Engineer: The target is a LytTR family transcriptional regulator from Spirosoma sp. KUDC1026: MHHIRLIDLIDRIIYLSGEANYTRVHFLQDKDLIVCKTLSQCVDQLPGFIRLHKQHAINPRFLKRVTIVDSKSAHVLIGDKQLPISRRRLKDVMEQIWQSNALSSE

The starting binder has 86 residues: PREEEERRRRIEEAKRELRELYEKVMRLAEELAEGGDREEARRTLRRLMREAEEIKRKMPAERQLENMYQVILFFMPEILDDLLNQ

The predicted pose of the binder on its target:
């Protein structure tokens, strides 16, 4: 159990919350896991995860809805949680959401 | 069974239409960035907005489609804002 890699759990991870040198891993139907890695380090190990904010990254597989407030503000609904998209990442995030929804085959 | 198959077909058709619309929106943005005619760009954007509304009206209720539609809506106002800031 001490050597479980995040990639092995990717299909059960809904989103990540970062706090300095720790990341909280939120699972679909299980307790949160806290790992001693930065959010960036975790996202680097999880293909397809979308960094929304300095403190949040999501698994687009569990994205329920993206809501646009205006040209500079949006948020996502993932699980039962609403998470903001930072202004500077907004355009990149929207392109990544498109890729995850439009370009997945089958 | 037959209804589920028809639903899958409708979803795939809507995806195709949304992909085509997205490409048109991105092409408009590229043309504007290269110095295209602003009045022509406004007319094209209005036409694309009507296409988006028609697709939304007829597409099935499906998470993937709704997310695709919202991304398209994001980029259309961004293009218009660029035109108005000129």

Where do they meet?

Analyst: The binder's third helix, with help from its first, lies against the target's helical stretch from L90 to A102 and a strand running through V66 and I68. Every structure here is computed, and each effect on binding is a model's judgment of the interface, not a measurement. Each mutant is compared with the best design so far, the template.

Engineer: In the binder's first helix, K15 grazes the target's N101 and S104. What does K15R do to binding?

Analyst: Nothing notable is predicted. Arginine hydrogen-bonds to the backbone of both residues, but the binder's Q64 loses its bond to N101 and Q70 its packing on the target's V66, perhaps cancelling the gain.

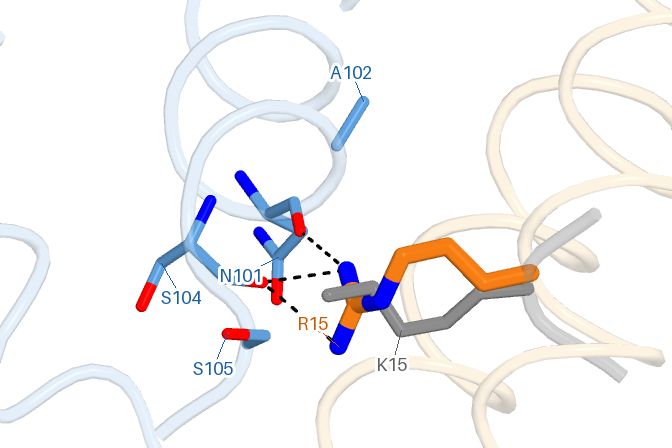
K15R near the target's N101 and S104, with the old side chain gray, the new one orange and target residues blue. Only one of the repeated predictions is pictured each time, with dashes for its possible hydrogen bonds; only those that persist from model to model count as bonds in the text.

Engineer: On the third helix, M68 packs against the target's W98, N101 and A102, and F74 against its I68, L90, K91 and M94. Any benefit from M68Q with F74W?

Analyst: None; the pair is a large predicted liability. Tryptophan keeps those contacts and bonds to the target's S71 backbone, but Q68 and the binder's R19 both lose A102. Polar glutamine may suit this greasy patch poorly, though neither swap is isolated.

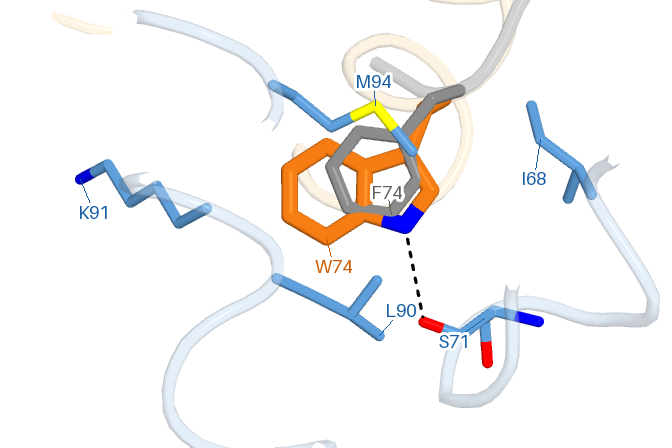
F74W among the target's I68, S71, L90, K91 and M94.

Engineer: F74E alone, replacing that same ring: good idea or bad?

Analyst: Bad; predicted binding drops sharply, and no reliable pose emerges. Putting a charge among the target's I68, L90 and M94 is probably costly.

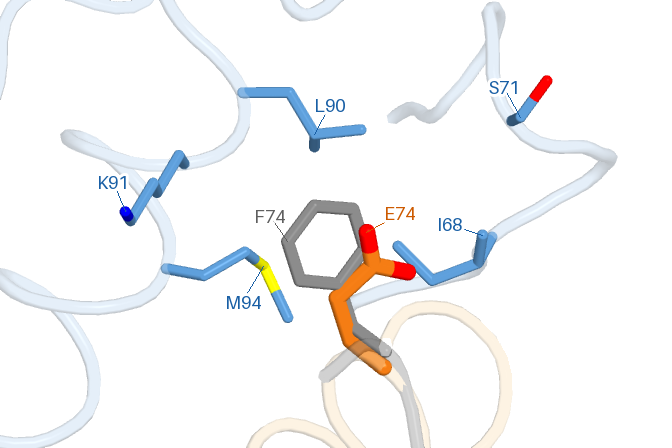
F74E with the target's I68, L90, K91 and M94.

Engineer: The binder's Y22 rests on the target's W98, and Q64 packs on N101 and bonds to its backbone. What are Y22K and Q64R likely to do?

Analyst: Likely enhance binding, so this mutant becomes the template. K22 still touches W98 and adds a salt bridge to the target's E95. R64 packs on N101 and reaches further, hydrogen-bonding to S104 and the E106 backbone. Both long, positive side chains find polar partners, so either could be responsible.

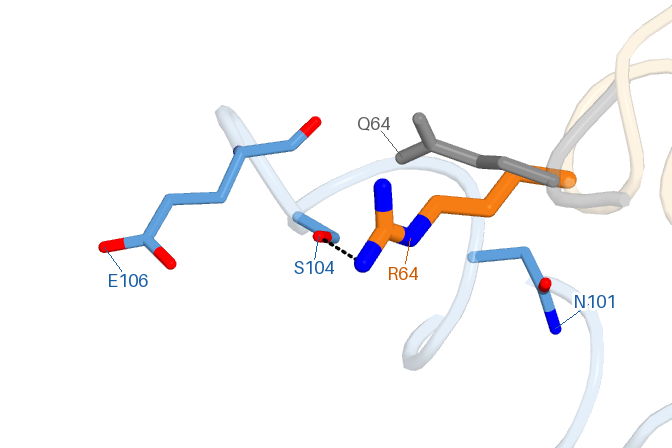
Q64R beside the target's N101, S104 and E106.

Engineer: The binder's R19 and I72 both touch the target's W98, and R19 bonds to the A102 backbone. Do R19E and I72F leave binding better or worse?

Analyst: Worse, by prediction. E19 bonds to W98 instead of A102, F72 hardly reaches W98, and the binder's N67 loses a bond to N101. The reversed charge or a poorly fitting ring could be the cause.

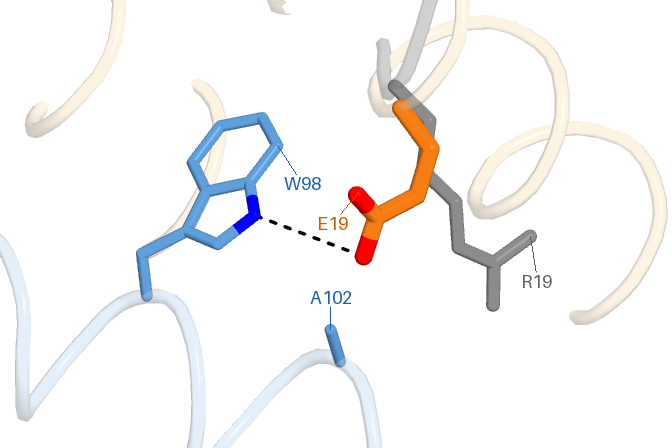
R19E near the target's W98 and A102.

Engineer: The binder's D82, late in the third helix, has no lasting target contact. What consequence does D82Y have?

Analyst: Predicted binding becomes weaker. Tyrosine finds no steady partner either, so the contacts don't explain it.

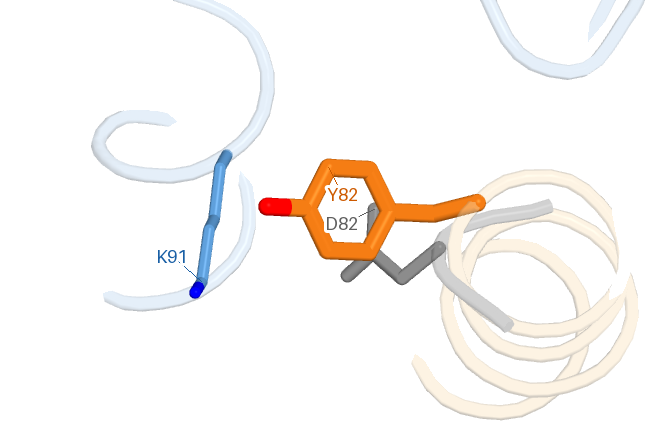
D82Y with the target's K91.

Engineer: P77, in the same helix, also lacks a steady contact. What does P77A do?

Analyst: It strengthens predicted binding and joins the template. A77 and the binder's F74 now pack on the target's S71, and Q70 bonds to the target's I68 backbone. Proline disrupts helical hydrogen bonding, so removing it may let the helix settle closer.

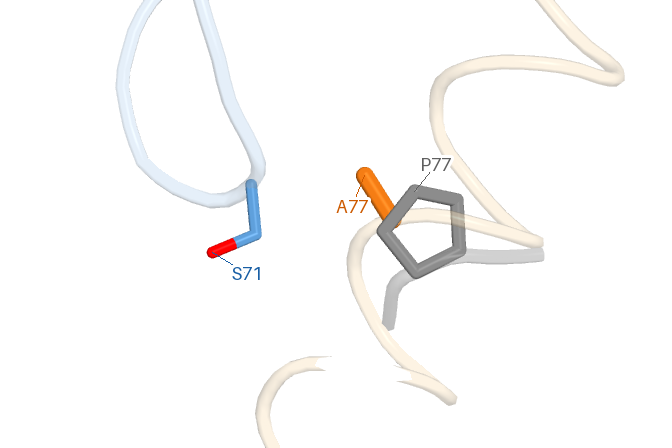
P77A beside the target's S71.

Engineer: The binder's R64 bonds to the target's S104 and E106, while V71 nestles against M94, I97 and W98. Any benefit from R64K with V71F?

Analyst: None; modelled binding is far worse. Lysine loses both bonds, phenylalanine trades I97 for E95, and the binder's R63, N67 and A77 lose contacts too. The ring may be too bulky and shift the helix, but the lost bonds could matter as well.

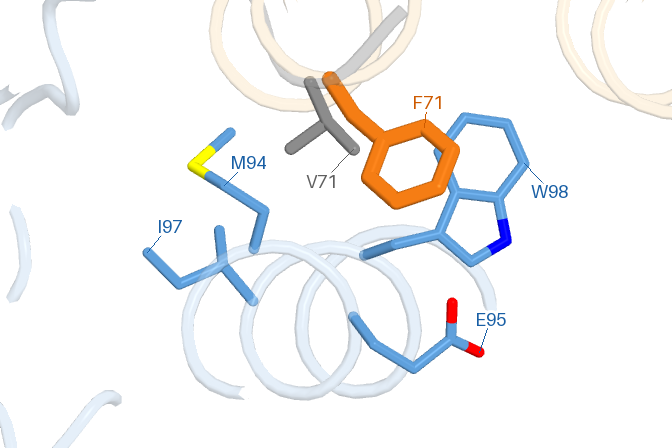
V71F against the target's M94, E95, I97 and W98.

Engineer: In the current template, R19 just packs on the target's W98. Is R19M a good idea?

Analyst: Neither good nor bad; computed binding holds steady. Methionine keeps that packing, and the binder's K15 gains contact with A102. The positive charge seems dispensable.

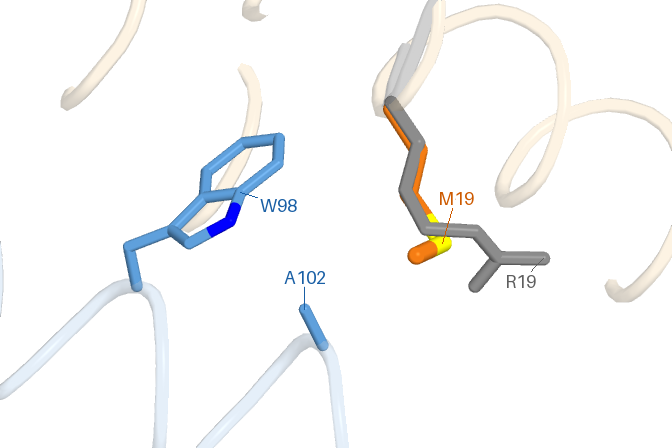
R19M near the target's W98 and A102.

Engineer: The binder's L18 brushes the target's W98, and E78 forms a salt bridge with K91. What are L18A and E78M likely to do?

Analyst: Likely nothing. A18 still brushes W98, and M78 only skims the target's S71 and K91. The bridge may count for little, as is common when ion pairs are exposed to water.

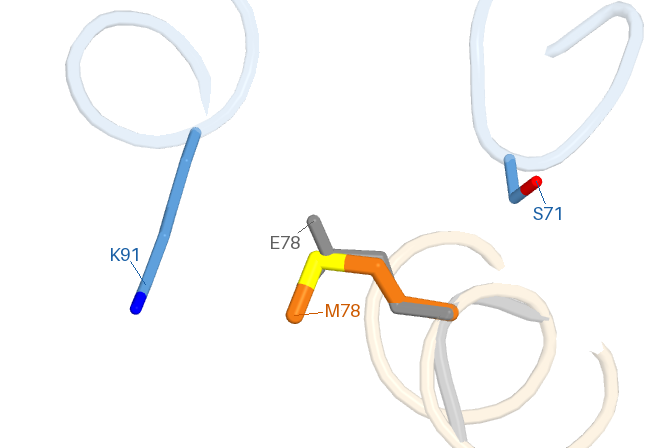
E78M near the target's S71 and K91.

Engineer: M26, in the first helix, grazes the target's E95. Is binding better or worse with M26L?

Analyst: Neither; it looks about equal in the prediction. Leucine has no steady contact, and the binder's F75 loses its packing on M94. Position 26 seems peripheral.

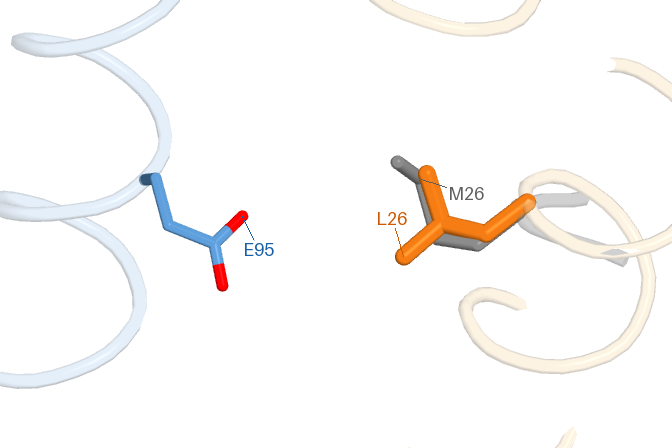
M26L near the target's E95.

Engineer: The binder's L73 lies on the target's I68, and F74 now touches S71, L90, K91 and M94. What follows from L73F with F74W?

Analyst: Predicted binding is essentially unchanged. Both rings pack on I68, and W74 keeps the old contacts and bonds to the S71 backbone. Losses, including the binder's Q70 hydrogen bond and E78 salt bridge, may offset that. Tryptophan's acceptance here casts suspicion on M68Q earlier, though the template and partner swap differ.

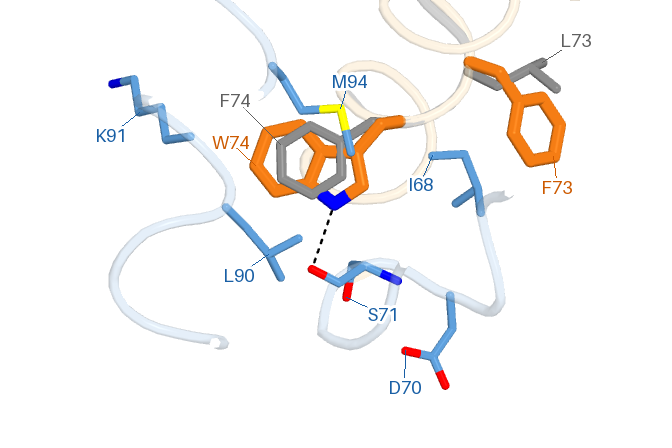
F74W and L73F with the target's I68, S71, L90, K91 and M94.

Engineer: Next to F74, the binder's F75 covers the target's K91, M94 and E95. What do F74M and F75R do?

Analyst: They weaken predicted binding. M74 touches only the target's I68 and M94, R75 finds no stable contact, and the binder's V71 loses I97. Giving up both rings probably costs too much nonpolar packing, though their shares can't be separated.

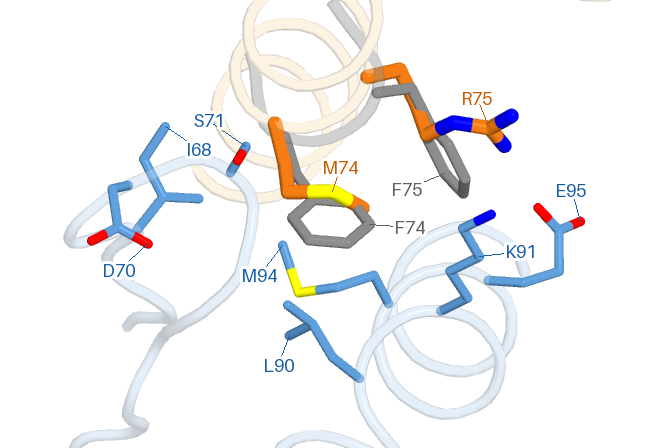
F74M and F75R with the target's I68, L90, K91, M94 and E95.

Engineer: The binder's D81 just reaches the target's S71 and K72. Any benefit from D81H?

Analyst: No predicted benefit, no harm. Histidine packs on K72, apparently too marginal a contact to matter.

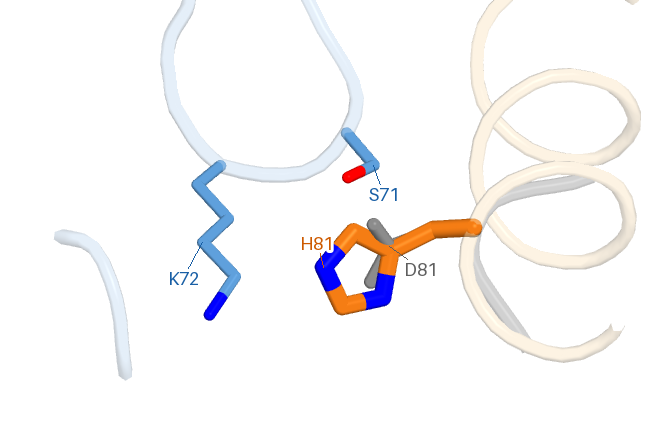
D81H near the target's S71 and K72.

Engineer: Back to M26, by the target's E95, and F74, between S71 and M94. M26Y with F74Y: good idea or bad?

Analyst: Neither, really; modelled binding holds. Y26 hydrogen-bonds to E95, and Y74 keeps phenylalanine's contacts and adds the target's I68, while the binder's E78 loses its salt bridge. Again, another aromatic seems to serve at 74.

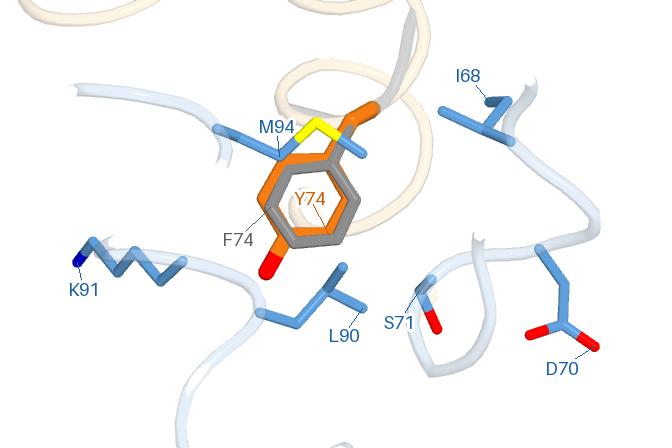
F74Y among the target's I68, S71, L90, K91 and M94.

Engineer: What's L18V likely to do, given leucine's faint contact with the target's W98?

Analyst: Likely nothing. Valine does pack on W98, but this position seems to contribute little.

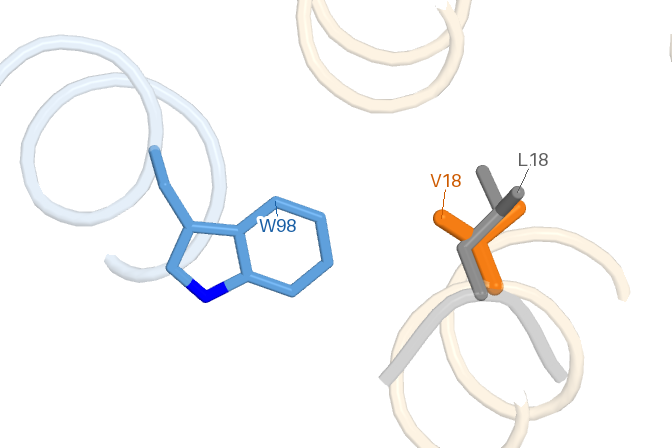
L18V beside the target's W98.

Engineer: P1, at the binder's tip, has no steady contact, and R19 leans on the target's W98. Better or worse with P1S and R19I?

Analyst: About equal, as modelled. S1 stays unengaged, I19 packs on W98, and the binder's K15 again picks up A102. A nonpolar contact appears sufficient at 19.

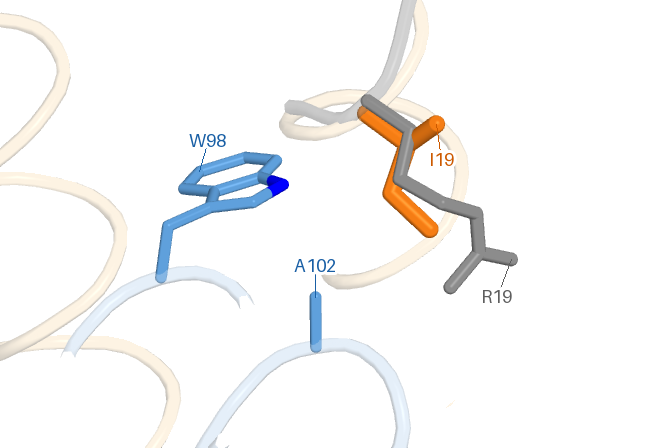
R19I near the target's W98 and A102.

Engineer: And what consequence does R19V have, at that W98 contact, together with A77L, where alanine meets the target's S71?

Analyst: None that is notable in the prediction. V19 keeps W98, and L77 skims the target's I68 and S71. The binder's K15 gains A102, while R63 and N67 each lose a contact. Since leucine is tolerated, the earlier gain at 77 may owe most to removing proline.

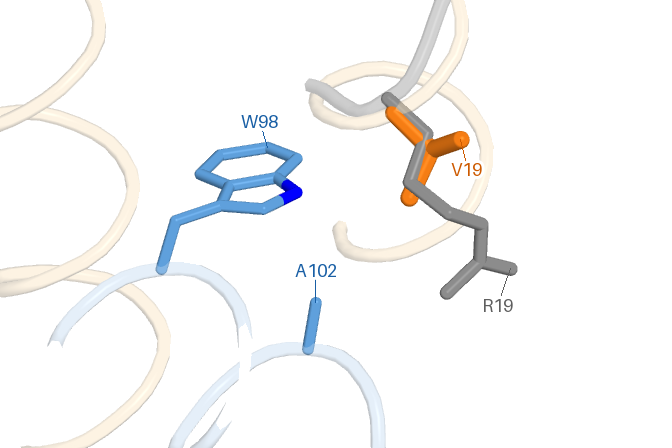
R19V near the target's W98 and A102.

Engineer: Which design comes out best?

Analyst: The one carrying Y22K, Q64R and P77A. Its interface is confidently modelled, and its predicted binding is far better than the start's: PREEEERRRRIEEAKRELRELKEKVMRLAEELAEGGDREEARRTLRRLMREAEEIKRKMPAERRLENMYQVILFFMAEILDDLLNQ

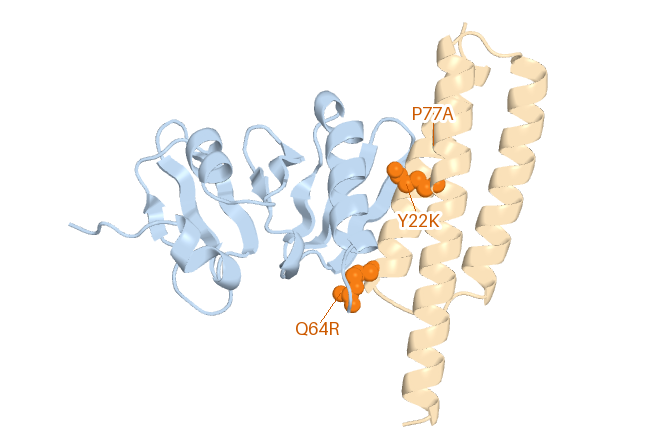
The final complex, with the target pale blue, the binder pale orange and the changed side chains as orange spheres.

Engineer: So what does this target want?

Analyst: The predictions favor a nonpolar core on the binder's third helix: M68, a compact V71 and I72 around the target's W98, an aromatic at 74 against L90, K91 and M94, and F75 beside it. Around that core, they favor K22 and R64 as a pair, reaching the target's E95, S104 and E106, with N67 and Q70 bonding to the strand's backbone and no proline at 77. Binder positions 18, 19, 26, 78 and 81 look more forgiving.

They disfavor glutamate at 74, tyrosine at 82 and replacing both rings at 74 and 75 with non-aromatics. M68Q, R19E, I72F, R64K and V71F are suspect, but each appears only in a pair.